The target is a DUF3307 domain-containing protein from Cytophagales, and the sequence shown may be just one domain of it. The site combines helices with loops around residues 24–27 and 80–90.

Target sequence: MLQILLHLIGDYLLQNDWMAARKTELSREGWLACTVHSILYTLPFKFFFSLETCAIILVTHFLIDKFQLALYWIRLINWRKHSTNYGFSEKKPEWVAMWLFVIIDNSFHLIINYAAIVNFK

The binder is a nanobody, starting from this sequence: QVQLVESGGGLVQAGASLRLSCAASGSGLTQTNYTMGWYRQAPGKQRELVAAIDSALGDTNYADSVKGRFTISRDRAKNMVYLQMNSLKPEDTAVYYCNFYLLRPYSLTNSWGQGTQVTVSS

The predicted pose of the binder on its target:
């Protein structure tokens, strides 16, 4: 339960518009925004978990956010060879697809954080 | 913002070929994941996807009605997207729009060109 609260703090309470908007850019500022966000995201975990756990959380959060890896999971599970409508059916309303993408992204963060905590405390 | 300029439309006979070009410019081109492509709208019909290409891996999506006849490609250095249209049919007659679609929640998700007319006579 604690790791869920820490995720909410890091991803929602400690993320501003600049981080959210720019972290996916391949520009110098985009890399900076993703780095700053990932560090702030991980900071709440530092007070409760090992350095090894925090390193895994930092790196995996950075990679998933920077490259939007949830998109490629959605494509895989739907057997889709393209990214239109986030990899969902074109019949699915875009706002539904967008929210499902967000939920799936958060699910990957939570699962990975939990696995790191259980294995490395 | 991404700005899109289409070119290459025109009037051709059935069976001929055309190549559409789309020049993209703007700050959105540095995003990790977006699609570019072509939609078309014939008189009295809804706008439909023709072809799209992903920014990251270059994967393509084609409408069933154009598979095997149309090919989408890109030139990353010039930020250009091309639609090679072969074996054109009268039903391909439409205004063709270049599209940029950003795969990021809560942002401007779509940019459109002004369109280029393609007319295929029998």
């Amino acid at each position: 339960m604690l790791q869920i609260l820490l995720h909410l703090i890091g991803d929602y309470l400690l993320q501003n518009d600049w981080m959210a908007a720019r972290k996916t850019e391949l520009s110098r500022e985009g890399w900076l925004a993703c780095t700053v966000h990932s560090i702030l995201y991980t900071l709440p975990f530092k007070f409760f978990f090992s350095l090894e756990t925090c390193a895994i959380i930092l790196v995996t959060h950075f990679l998933i956010d920077k490259f939007q890896l949830a998109l490629y999971w959605i494509r895989l599970i739907n057997w889709r060879k393209h990214s239109t409508n986030y990899g969902f059916s074109e019949k699915k309303p875009e706002w539904v697809a967008m929210w499902l993408f967000v939920i799936i992204d958060n699910s990957f963060h939570l699962i990975i954080n939990y696995a790191a905590i259980v294995n490395f405390k | 913002q991404v700005q899109l300029v289409e070119s290459g439309g025109g009037l051709v006979q059935a069976g001929a070929s055309l190549r559409l070009s789309c020049a993209a410019s703007g700050s959105g081109l540095t995003q990790t994941n977006y699609t570019m492509g072509w939609y078309r709208q014939a008189p009295g019909k809804q706008r439909e996807l023709v072809a799209a290409i992903d920014s990251a891996l270059g994967d393509t999506n084609y409408a069933d009605s154009v598979k095997g006849r149309f090919t989408i490609s890109r030139d990353r250095a010039k930020n250009m997207v091309y639609l090679q249209m072969n074996s054109l049919k009268p039903e391909d007659t439409a205004v063709y729009y270049c599209n940029f679609y950003l795969l990021r929640p809560y942002s401007l998700t779509n940019s459109w060109g002004q369109g280029t007319q393609v007319t295929v006579s029998s």

Both chains are numbered sequentially, without an antibody numbering scheme. Every structure and binding outcome here is computed, and none is measured. Each candidate makes replacements in the baseline, the best design so far, and is compared with it.

## Candidate 1

With N33I+R104Y, predicted affinity decreases sharply. In the baseline, binder N33 in CDR1 hydrogen-bonds to target Q68, Y72 and the F67 backbone, which an isoleucine side chain cannot do. Binder R104 in CDR3 bonds to the backbone of target A21. The candidate has no reliable pose, so lost polar anchoring is only an inference.

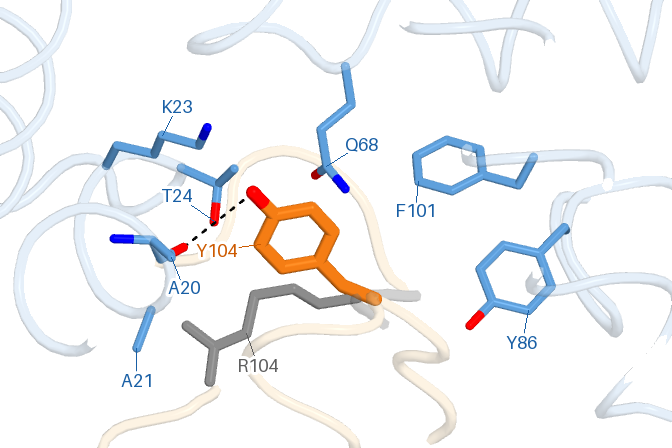
R104Y near target A21, T24 and Y86, with the old side chain gray, the new one orange and target residues blue. These views use one predicted model apiece and draw its polar contacts as dashes; the text goes by what most predictions agree on, which may be fewer bonds.

## Candidate 2

Q31N+L103N+P105I brings a large decrease in predicted affinity. Binder Q31 bonds to target T24, L103 rests against target Y86, and P105 fits against target M98, F101 and V102. The placement becomes uncertain, but a shorter amide, a polar group and a bulkier branch could each disturb these fits.

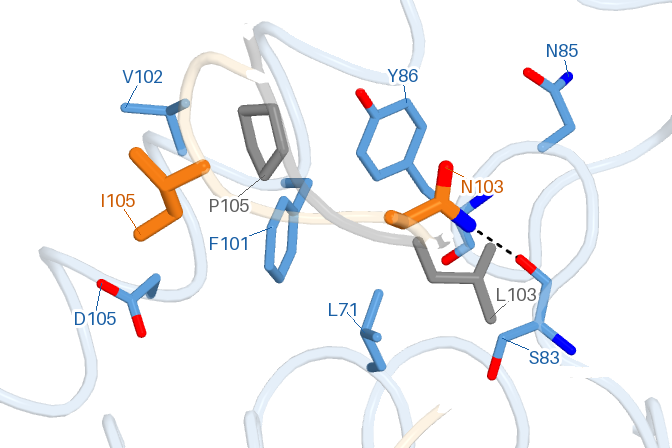
L103N and P105I with target L71, Y86, F101 and V102.

## Candidate 3

For T35F+T109K, predicted affinity increases. Binder position 35 in CDR1 moves its contact from target S83 to T84, perhaps because the ring reaches farther along that loop. Binder T32 gains a bond to target Q68 and leaves F67. Position 109 makes no lasting contact either way, though its effect cannot be separated out. This becomes the baseline.

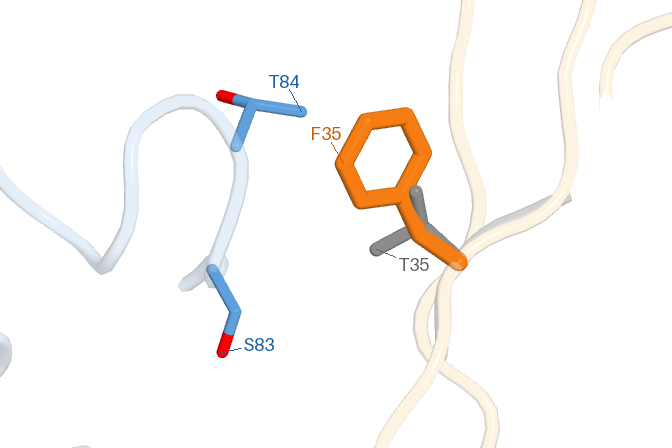
T35F beside target S83 and T84.

## Candidate 4

Predicted affinity decreases steeply with T32V+N61D. Valine keeps the backbone pairing with target T24 but lacks threonine's hydroxyl, and the other bonds to target T24, K66 and Q68 disappear. In CDR2, binder N61 only grazes target T84 and E90, whereas D61 lies against H82. Repulsion from E90 may contribute.

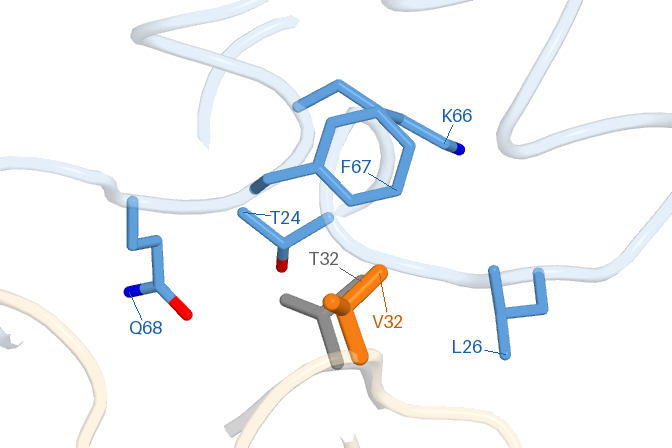
T32V with target T24, L26, K66, F67 and Q68.

## Candidate 5

Q31A+F35T+P105Y decreases predicted affinity greatly. Alanine cannot keep the bond to target T24, threonine removes the ring that lies on target T84, and tyrosine may be too large for proline's place by target F101. No dependable pose emerges to test these ideas.

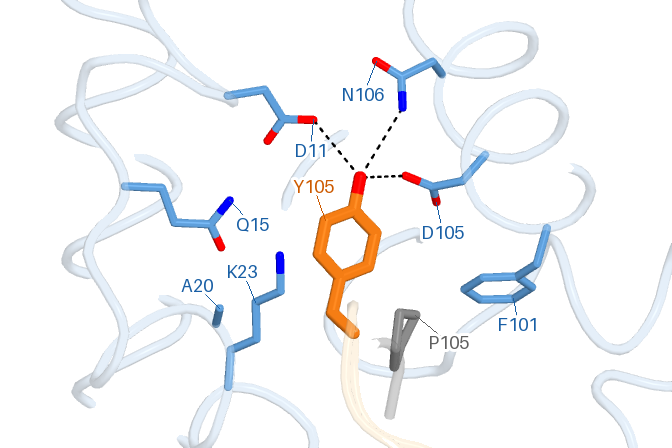
P105Y among target Q15, A20, F101 and D105.

## Candidate 6

D59Q+R104G+Y106H gives a large decrease in predicted affinity, and the binder shifts. Neutral Q59 gives up a salt bridge with target R75 and touches K81. G104 loses the hold on target A21, while H106 leaves the hydrophobic M98 and V102 to brush T24. Both charge pairing and nonpolar contact suffer.

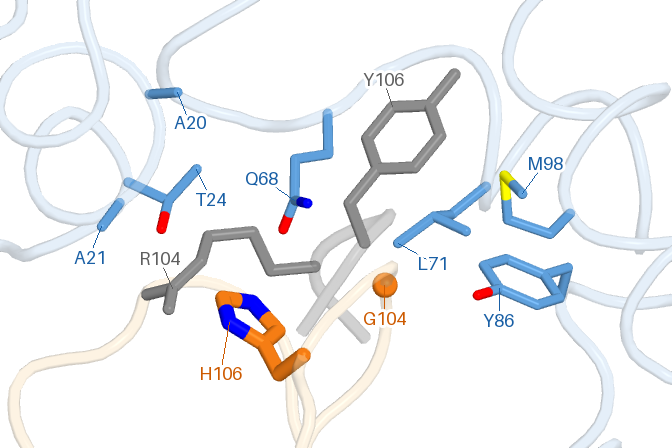
R104G and Y106H with target A21, T24, Y86 and M98.

## Candidate 7

With D54N+N61H+L103F, predicted affinity decreases heavily. Asparagine removes the charge that pairs binder D54 with target R75. Phenylalanine may crowd leucine's spot between target L71 and Y86, and histidine replaces a marginal contact. The binding geometry is too uncertain to show which matters.

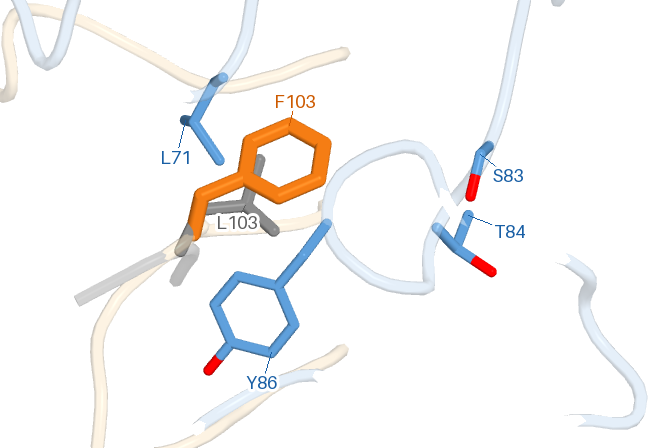
L103F near target L71, T84 and Y86.

## Candidate 8

A large decrease in predicted affinity follows N33D+D59Y+Y101L, and no trustworthy pose is found. Aspartate lacks the amide donor that binder N33 can offer the target F67 backbone. Y59 cannot form the salt bridge with target R75, and L101 lacks the hydroxyl that bonds to target E94.

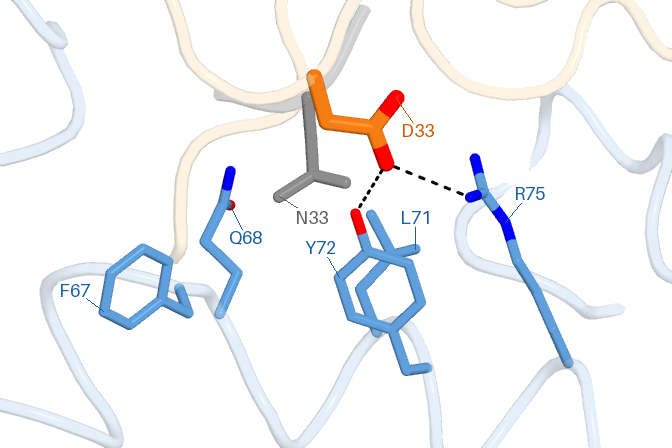
N33D with target F67, Q68, L71, Y72 and R75.

## Candidate 9

T60Q+Y101H decreases predicted affinity. Binder position 60, previously without a steady partner, now bonds through its backbone to target H82. H101 keeps a bond to target E94 and adds one to the T84 backbone. It no longer packs against E94, and binder P105 loses target M98, so the new bonds may not repay the lost packing.

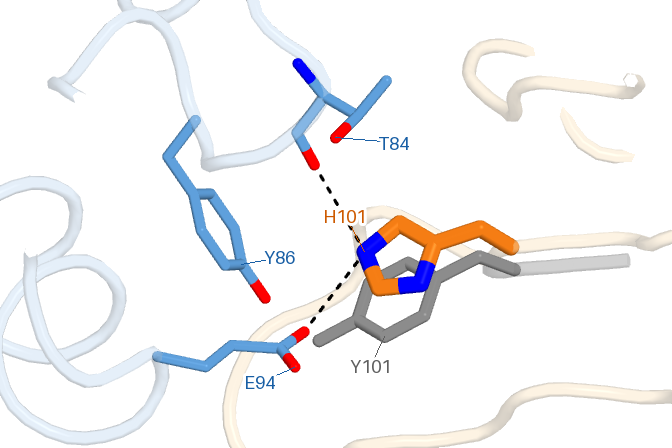
Y101H near target T84, Y86 and E94.

## Candidate 10

Under F35D+D54G+Y101L, predicted affinity decreases sharply, leaving the pose unresolved. The replacements remove the ring against target T84, a salt bridge to R75 and the bond to E94. Binder D35 may also bring an unwelcome negative charge toward target E94.

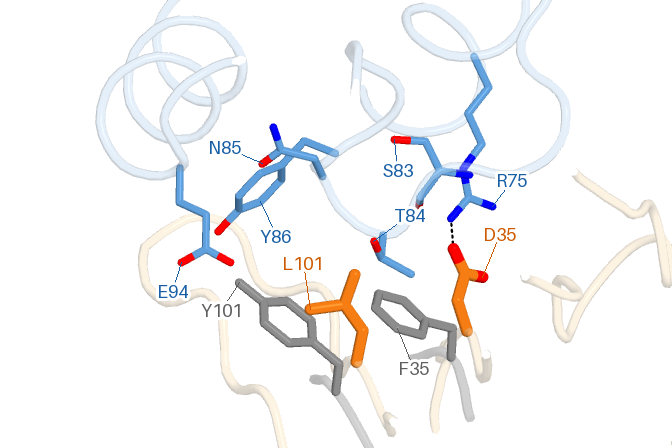
F35D and Y101L with target R75, T84, Y86 and E94.

## Candidate 11

F35G+Y106L produces a large decrease in predicted affinity. Glycine has no side chain to reach target T84, and binder L106 keeps target M98 but loses V102. Binder Y101 also loses its bond to target E94. Smaller residues apparently cover these surfaces less well.

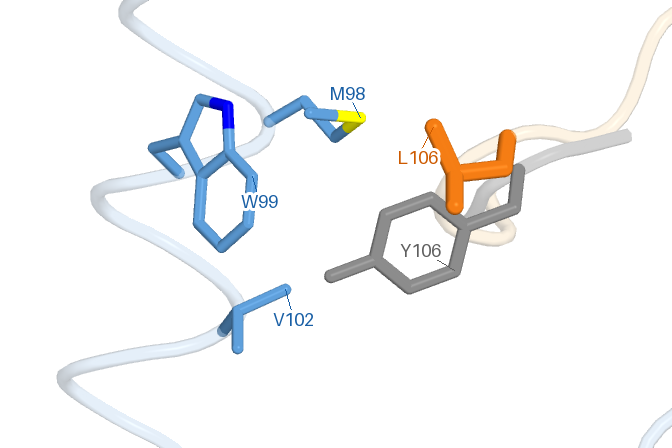
Y106L beside target M98, W99 and V102.

## Candidate 12

Predicted affinity decreases greatly for N33H+L103S. Histidine may not fit where binder N33 bonds to target F67 and Q68, and serine offers little of leucine's nonpolar surface to target L71 and Y86. Both ideas remain tentative, since the binder has no settled position.

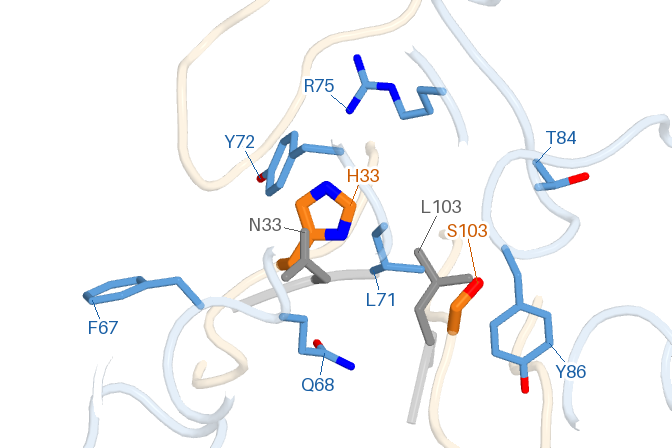
N33H and L103S with target F67, Q68, L71 and Y86.

## Candidate 13

With F35R+N61S+Y101F, predicted affinity increases. Binder R35 keeps the contact with target T84, bonds to its backbone and forms a salt bridge with E94. F101 gives up tyrosine's bond to E94 but lies against both E94 and target Y86. S61 turns a glancing contact into a bond to target T84 and packing against E90.

Arginine seems to take over as the polar partner of E94, although no replacement is tested alone. Elsewhere, binder N33 gains a bond to target R75 and loses the one to F67, while binder T32 loses its bonds to target T24 and Q68. This is the new baseline.

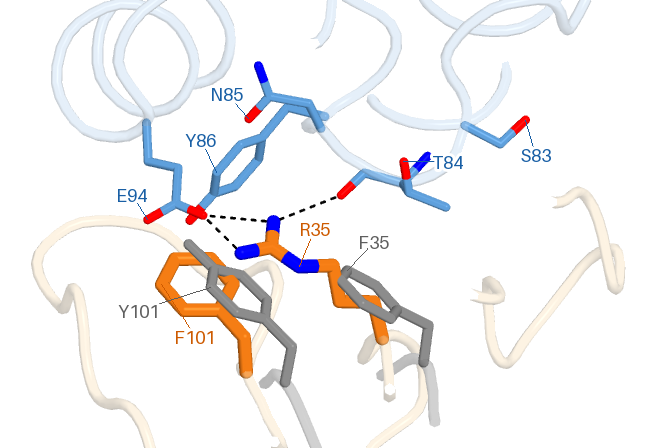
F35R and Y101F with target T84, Y86 and E94.

## Candidate 14

T32G+F101Y decreases predicted affinity by a wide margin. Binder G32 restores backbone pairing with target T24, which T32 now only skims. However, binder Y101 trades target Y86 and E94 for T84, and binder N33 loses target R75. The hydroxyl may fit poorly with R35 present, but glycine's flexibility could also be responsible.

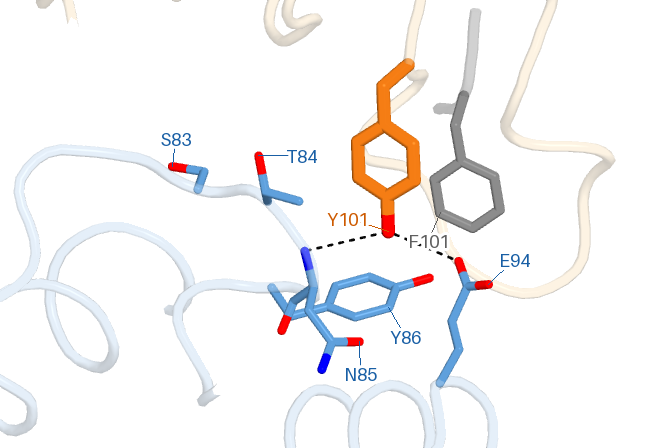
F101Y near target T84, N85, Y86 and E94.

## Candidate 15

For S27Y+T30N+P105A, predicted affinity increases. Binder N30 keeps the backbone pairing with target L26 and now also nestles against it. A105 retains proline's contact with target F101, and position 27 has no stable partner before or after. Binder Q31 loses its packing against target T24. These modest differences do not fully explain the gain. All three replacements join the baseline.

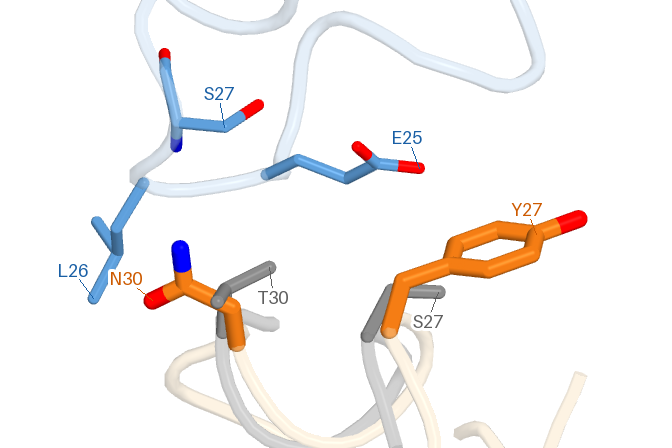
T30N and S27Y near target E25, L26 and S27.

## Candidate 16

Y27Q+L103E leads to a large decrease in predicted affinity. Binder position 27 still lacks a steady contact. E103 keeps leucine's contacts with target Q68 and Y86, and adds L71, a bond to the Y86 backbone and a salt bridge with R75. Yet the pose moves, binder N33 loses target L71 and R75, and binder R35 loses its bond to target T84. The new charge may compete with existing contacts.

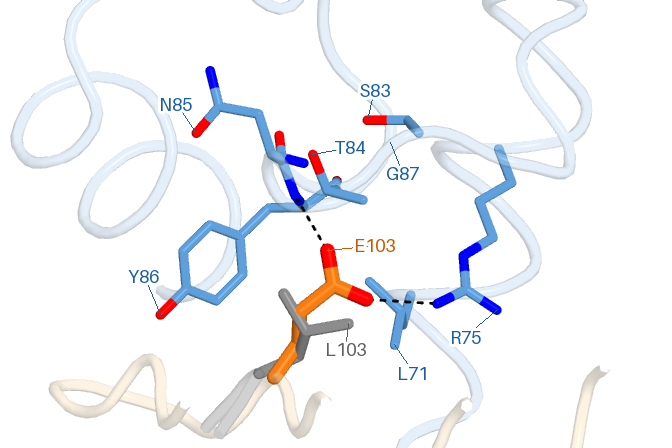
L103E among target L71, R75 and Y86.

## Candidate 17

With R35T+F101Y+L102G, predicted affinity decreases steeply and the binder repositions. Binder T35 touches target H82, S83 and T84 but loses the salt bridge with E94. Y101 leaves target Y86 and E94 for T84 and N85, and G102 loses a faint contact with Y86. Abandoning E94 is a plausible cause.

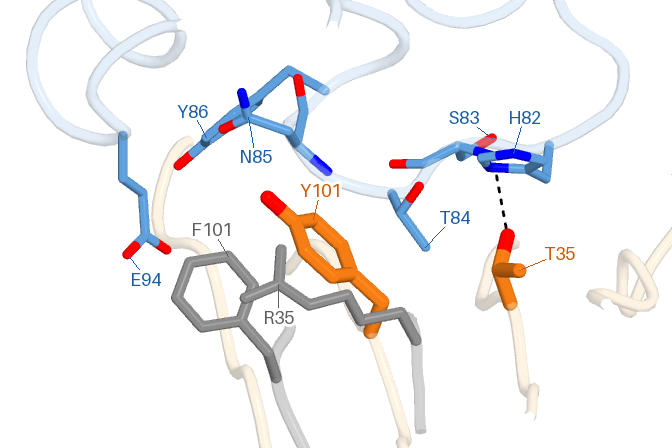
F101Y and R35T with target H82, T84, N85, Y86 and E94.

## The resulting design

Candidate 15 is the best overall, carrying S27Y+T30N+T35R+N61S+Y101F+P105A+T109K relative to the start. Its predicted affinity is far higher, and its interface is modelled with confidence.

Final sequence: QVQLVESGGGLVQAGASLRLSCAASGYGLNQTNYRMGWYRQAPGKQRELVAAIDSALGDTSYADSVKGRFTISRDRAKNMVYLQMNSLKPEDTAVYYCNFFLLRAYSLKNSWGQGTQVTVSS

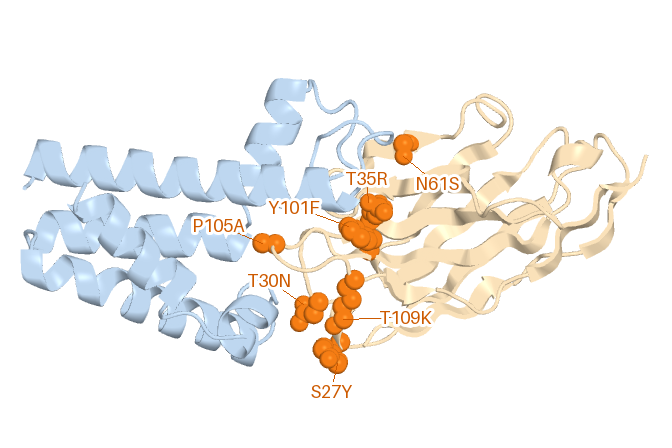
The whole final complex, with the target pale blue, the binder pale orange and side chains that differ from the start as orange spheres.

## What the target favors

Because every candidate combines replacements, preferences at single positions are inferences. Around target T84, Y86 and E94, the predictions favor a long, positive side chain at binder 35, phenylalanine beside it at 101 and a small hydrogen-bonding residue at 61. They also favor keeping binder D54 and D59, which in the final model pair with target R75 and R80, respectively.

In the binder's CDR1, N30 and Q31 hold the target's T24–L26 loop, while the compact amide of N33 bonds to target Q68 and R75. In CDR3, the predictions favor leucine at 103 against target Y86, arginine at 104 reaching A21 and a small residue at 105 against target F101. An aromatic residue at binder 106 covers target Y12, W99 and V102.

The predictions argue against removing the binder's acidic anchors, replacing N33 or L103, enlarging 105, or shrinking 35 and 106. Extra hydrogen bonds and salt bridges appear unhelpful when they displace contacts that already fit.